# Shaping a nanobody against a Campylobacter RICIN domain-containing protein

The target, a RICIN domain-containing protein from Campylobacter: MPLAIINPRGSSLTVWALAEGNWVWGYTLDRSIDFGGARLWQVINLGGDIALIKNVRTGNCLHDEGRGVTHRTCNKNSKNQQWELFAMDNGAVMIRSTASNNCLRTEYGDIVQIDSVFSITMEQCTLEPNLDQQWIFIPAPIEASPLLGDK

The starting nanobody: QVQLVESGGGLVQPGGSLRLSCAASGFTFSGISIGWYRQAPGKQRELVARFYGNAKPRYADSVKGRFTISGDNAKNTVYLQMNSLKPEDTAVYYCNALDFSYPPSSGPPVYWGQGTQVTVSS

Backbone model:
């Protein structure tokens, strides 16, 4: 099921360069739309609260590189591609790497004015303030199954 | 050493056409996005068009339907075809590169060319 993964400030997780191993960036929603399937992700449940996050355009999975995230050939056994999803009391989700225990973060503040692009980094998970680590999933209008747990 | 070299500017009558070129060197071309910006006297620099290679190009509303941006990976060059030129298109046109091959920090590195003058007058 295709999803956009968007920070409340409007940073949409987007693959810019399609070749495996390139960095994943954020774009404002209006800019991200121009990337088609490279702005869309499929969350694949691995059991419990753990998931792969697969890019629709490239078929590669979100991969924790420490300084940021790339898209690499999917490997469900790689801790760098195993993401924990935590629901927040405001309806947002935090996304934590099982490899580093760091959280997916978008640059929060002024965007890069030249192209409305945000840096995407991995940072220590924080309980507050944590707006730069909060994400919402925007589902496509298709039939869906529960993300976590059994039906 | 990274370089952006613009060419193709000049003087043209209203309704005419020009083709700007931006040759990029010292980059991994597949990792950069090249755009064209312009600055008229007394105005702020504004986006004209941006080429993504793997995504739909973006255009300023004022040039949609008249300008076309395209790329040639073999020559590491991005072109701006400008048709139906108007006096309000008069400006210095700048080539810009964003280098998405670098690790995230405060955004992709930004590079500018020296600019090329486009003058549309009768």

The site combines aromatic residues (W16, W23, W25, Y27, F35), hydrophobic ones (L18, I114, V117) and charged ones (D30, R31, D34, D115). The nanobody's CDR2 faces the charges, while CDR3 lies across the tryptophans. Numbering runs sequentially along each chain, not by an antibody scheme. However plausible, all structures and binding effects here are computed predictions, not measurements.

## Round 1: L98V and G107L

Problem: How do L98V and G107L, both in CDR3, affect binding?

Solution: Negatively, the prediction says. V98 still touches target I114 but no longer reaches D115. L107 meets target I111, giving up glycine's backbone hydrogen bond to S119. Binder Y37 and Y52 also lose hydrogen bonds. The loop may sit less well, but we cannot blame either change alone. Both are dropped.

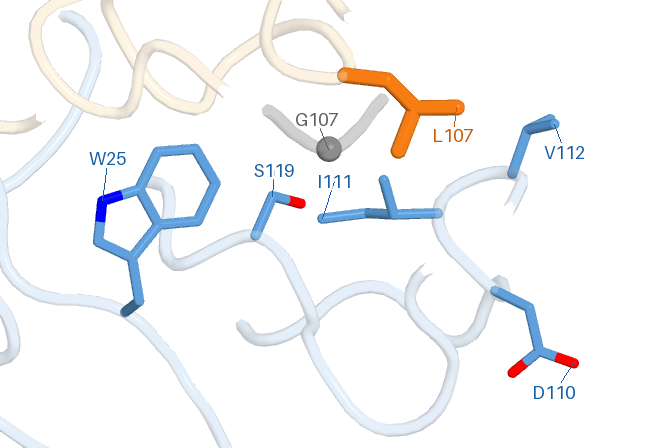
G107L near target W25, I111 and S119, with the old side chain gray, the new one orange and target residues blue. Only one of the repeated predictions is pictured each time, with dashes for its possible hydrogen bonds; only those that persist from model to model count as bonds in the text.

## Round 2: Y52D

Problem: Which binds more strongly, the current lead or its CDR2 variant Y52D?

Solution: The variant is predicted to be stronger. Tyrosine lies against target W16, R31, F35 and D115, hydrogen-bonding to R31 and D115. Aspartate keeps touching W16, hydrogen-bonds to it and forms a salt bridge with R31. These gains seem to outweigh the like charge of nearby target D115. Y52D joins the current lead.

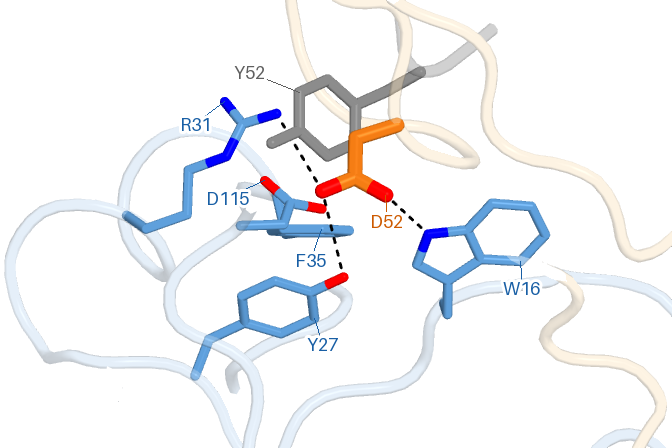
Y52D among target W16, R31, F35 and D115.

## Round 3: D52P

Problem: Does the nanobody attach better after D52P?

Solution: No, it is expected to attach less well. Proline makes a backbone hydrogen bond to target W16 but loses the packing there and the salt bridge with R31. Removing the repulsion from target D115 apparently does not compensate. D52 stays.

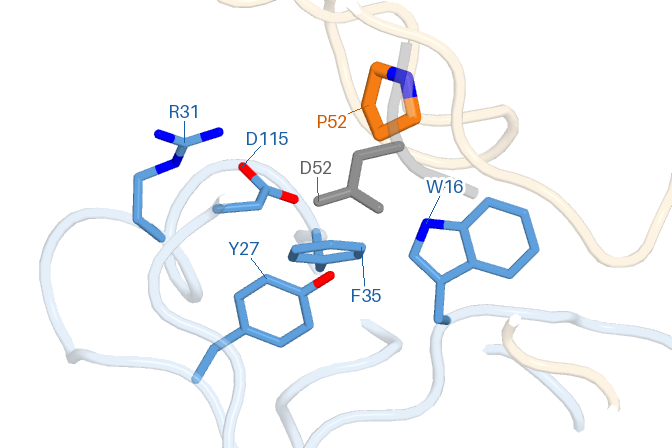
D52P beside target W16, R31 and D115.

## Round 4: S33F

Problem: What does S33F, in CDR1, do to binding?

Solution: The predicted effect is strongly negative. Serine rests against target W16; with phenylalanine, the complex cannot be placed reliably, so we have no new contacts to read. The ring may simply be too large for the space. We keep S33.

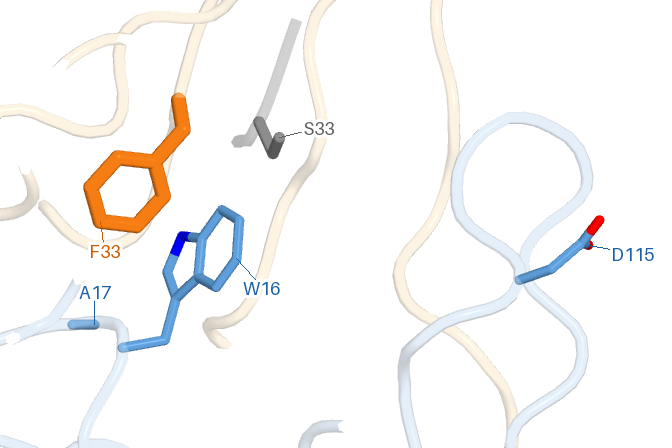
S33F near target W16, A17 and D115.

## Round 5: Y102L

Problem: How does Y102L, in CDR3, rank against the current lead?

Solution: Their predicted binding is equivalent. Both side chains only graze target W23 and W25, suggesting that the ring contributes little. Binder S105 regains a backbone hydrogen bond to target S119 without evident benefit. Y102 remains.

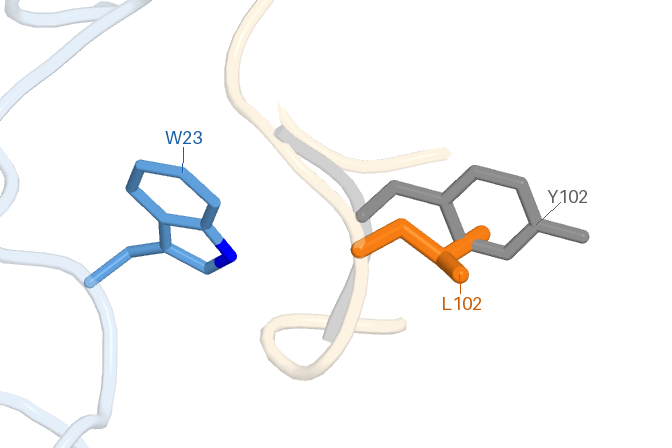
Y102L next to target W23.

## Round 6: N96F

Problem: Does N96F, at the base of CDR3, give a tighter hold?

Solution: No, the computed hold is about as before. Phenylalanine settles against target I114, which asparagine hardly reaches. Meanwhile, binder S33 loses contact with target W16, and binder K56 loses its backbone bond to target D34. Gains and losses may cancel. The change is not kept.

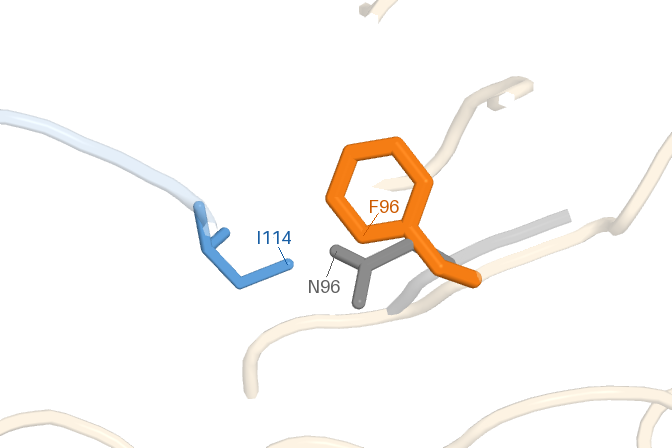
N96F beside target I114.

## Round 7: P104A

Problem: What is the effect of P104A in CDR3?

Solution: Neutral, as modelled. Alanine gives up proline's packing against target W23, W25 and S119, yet preserves the backbone hydrogen bond to S119. Perhaps the backbone matters more here than the ring. P104 stays.

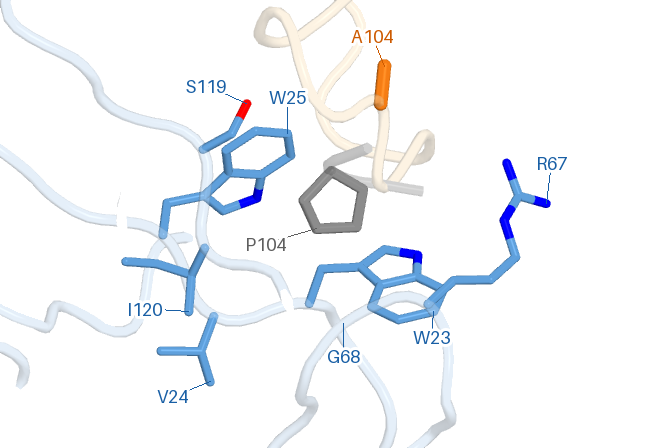
P104A near target W23, W25 and S119.

## Round 8: G53Y and N96L

Problem: Which is stronger, the current lead or a variant with G53Y in CDR2 and N96L in CDR3?

Solution: Neither, by prediction. G53 skims target W16, whereas tyrosine finds no lasting partner. L96, like asparagine, only brushes target I114. The added bulk builds little interface, which may explain the tie. Neither change is carried forward.

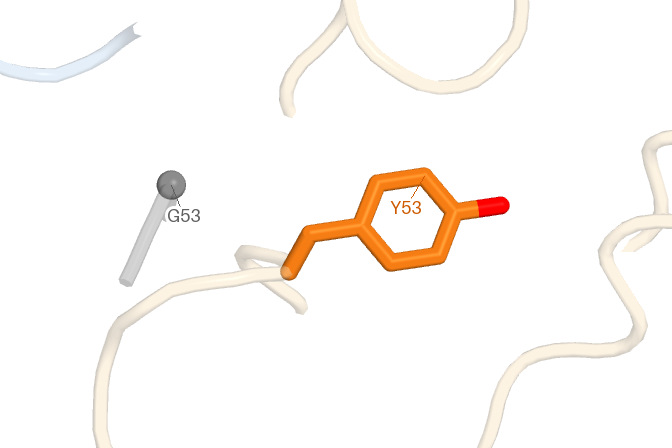
G53Y, with the old binder laid onto the new pose and no target residue close enough to draw.

## Round 9: N54G

Problem: Does N54G, in CDR2, improve attachment?

Solution: No, predicted attachment weakens. In the current lead, asparagine hydrogen-bonds to the backbone of target W16 and leans on L18. Glycine scarcely touches either, so this position probably needs a side chain to engage the surface. N54 is retained.

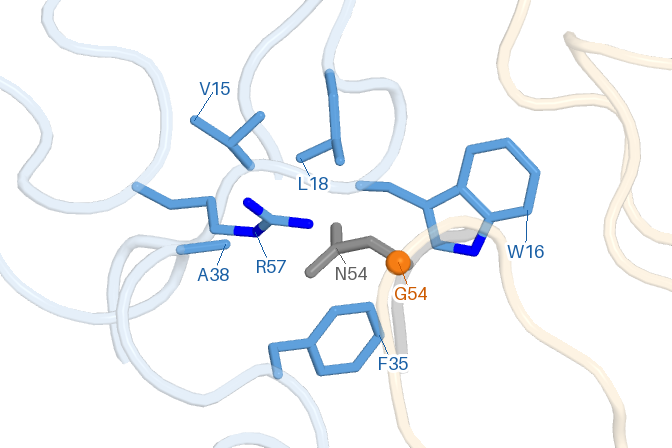
N54G near target W16 and L18.

## Round 10: N54L and P108G

Problem: What effect does N54L have together with P108G in CDR3?

Solution: A negative one is predicted. Leucine contacts target L18 and F35 but loses the hydrogen bond to W16. G108 abandons proline's seat on target W25 and V117, and binder G107 loses its bond to target S119. In CDR2, K56 and R58 lose links to target D34 and D30, respectively. Either change could be responsible, and both are dropped.

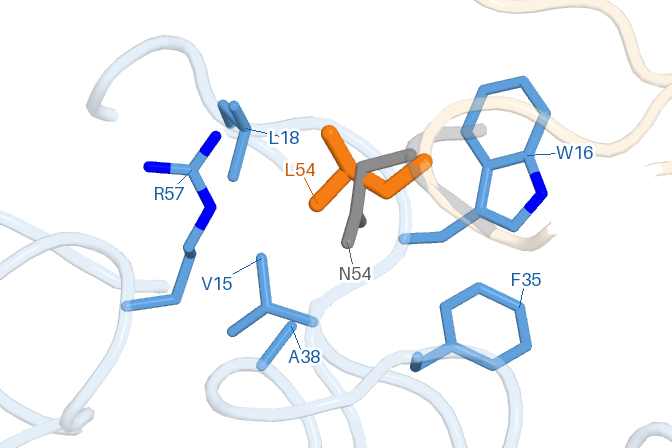
N54L among target W16, L18 and F35.

## Round 11: S33N

Problem: Which holds the target more firmly, S33N or the current lead?

Solution: The current lead, the prediction says. Asparagine keeps serine's contact with target W16 and adds a hydrogen bond to D115, so the contacts do not explain the loss. Together with S33F, it suggests that larger side chains fit poorly here. S33 stays.

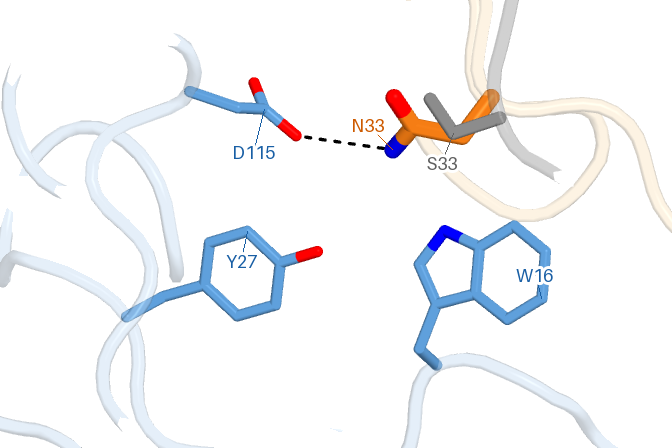
S33N beside target W16 and D115.

## Round 12: S106G

Problem: Does the nanobody attach better with S106G in CDR3?

Solution: Yes, it is predicted to. Serine has no persistent target contact, while glycine makes a backbone hydrogen bond to target E107. Binder Y102 and K56 gain backbone bonds to target W23 and R31, respectively, though binder R58 loses its salt bridge with target D30. Glycine's flexibility may let the loop settle more closely. S106G enters the current lead.

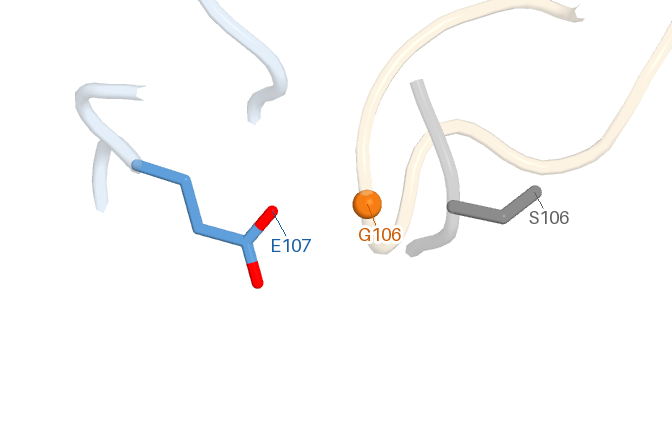
S106G near target E107.

## Round 13: N54F

Problem: What is the effect of N54F on binding?

Solution: The computed effect is neutral. Phenylalanine loses the hydrogen bond to target W16 but spreads across L18, F35, A38 and R57. Broad packing may replace the polar contact, something glycine cannot offer and leucine offers only in part. We keep N54.

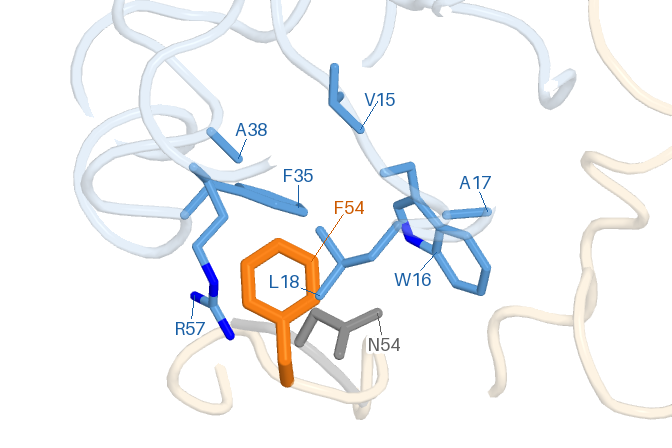
N54F among target W16, L18, F35, A38 and R57.

## Round 14: G31L and P103Y

Problem: How does G31L in CDR1, paired with P103Y in CDR3, rank against the current lead?

Solution: The variant's predicted binding is stronger. Binder G31 only brushes target W16, and leucine adds just light touches on A17 and N22. Y103 keeps proline's packing on target W23 and R67 and adds a hydrogen bond to the R67 backbone. Binder R58 also recovers its salt bridge with target D30. The tyrosine is a plausible contributor, but is not tested alone. Both changes are kept.

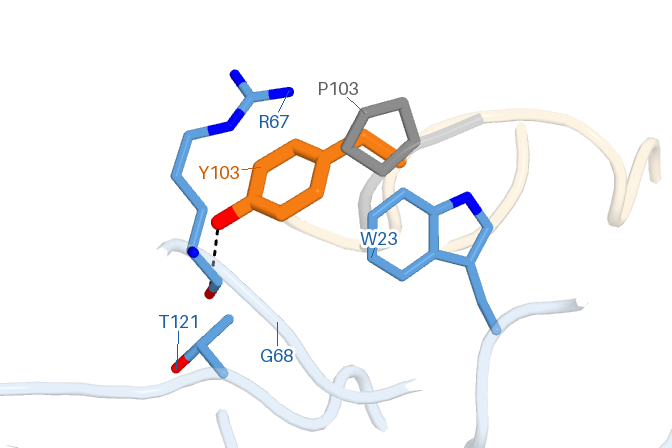
P103Y beside target W23 and R67.

## Round 15: L31D

Problem: Does L31D make the nanobody attach better?

Solution: No, it is expected to attach about as before. Aspartate grazes target W16 and N22, much as leucine does. Binder G106 loses a backbone bond to target S119 at no apparent cost. Tolerating such different side chains suggests that binder position 31 is peripheral. L31 remains.

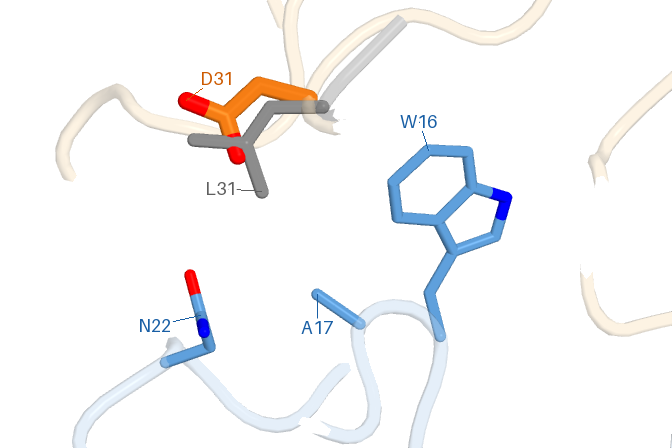
L31D near target W16, A17 and N22.

## The resulting design

The best design carries G31L, Y52D, P103Y and S106G. It is predicted to bind far better than the start, and its interface is modelled with confidence.

Its sequence: QVQLVESGGGLVQPGGSLRLSCAASGFTFSLISIGWYRQAPGKQRELVARFDGNAKPRYADSVKGRFTISGDNAKNTVYLQMNSLKPEDTAVYYCNALDFSYYPSGGPPVYWGQGTQVTVSS

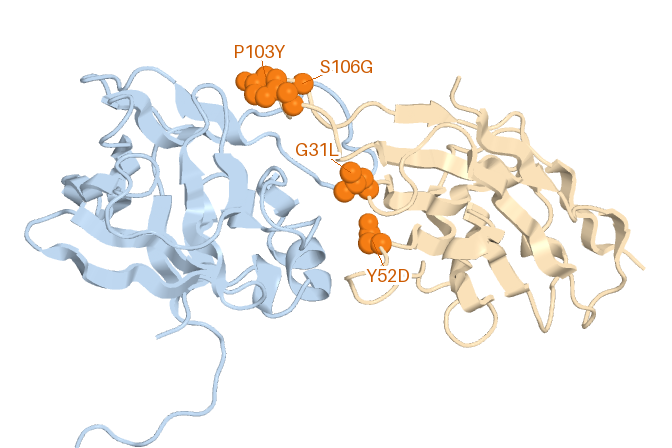
The final complex, with the target pale blue, the binder pale orange and side chains that differ from the start as orange spheres.

## What does this target want?

In CDR2, the predictions favor complementary charges: aspartate at binder position 52, meeting target R31 and W16, rather than tyrosine or proline. Binder R50 pairs with target D115, and binder R58 with target D30 and D34, though neither arginine is varied. Position 54 suits either asparagine or a broad aromatic ring against target L18.

In CDR3, the predictions favor glycine at 106, whose backbone reaches target E107 and S119, and tyrosine at 103 against target W23 and R67, the latter supported only alongside G31L. Binder F100 and P108 cover the hydrophobic patch around target W25 and V117, while framework Y37 and W112 meet target I114. Of these, only P108 is varied, and never alone.

The predictions argue against enlarging binder S33, stripping position 54 to glycine, and the pairs L98V with G107L and N54L with P108G. Binder positions 31, 53, 96, 102 and 104 look tolerant of the changes tried, and an extra contact alone is no assurance of better predicted binding.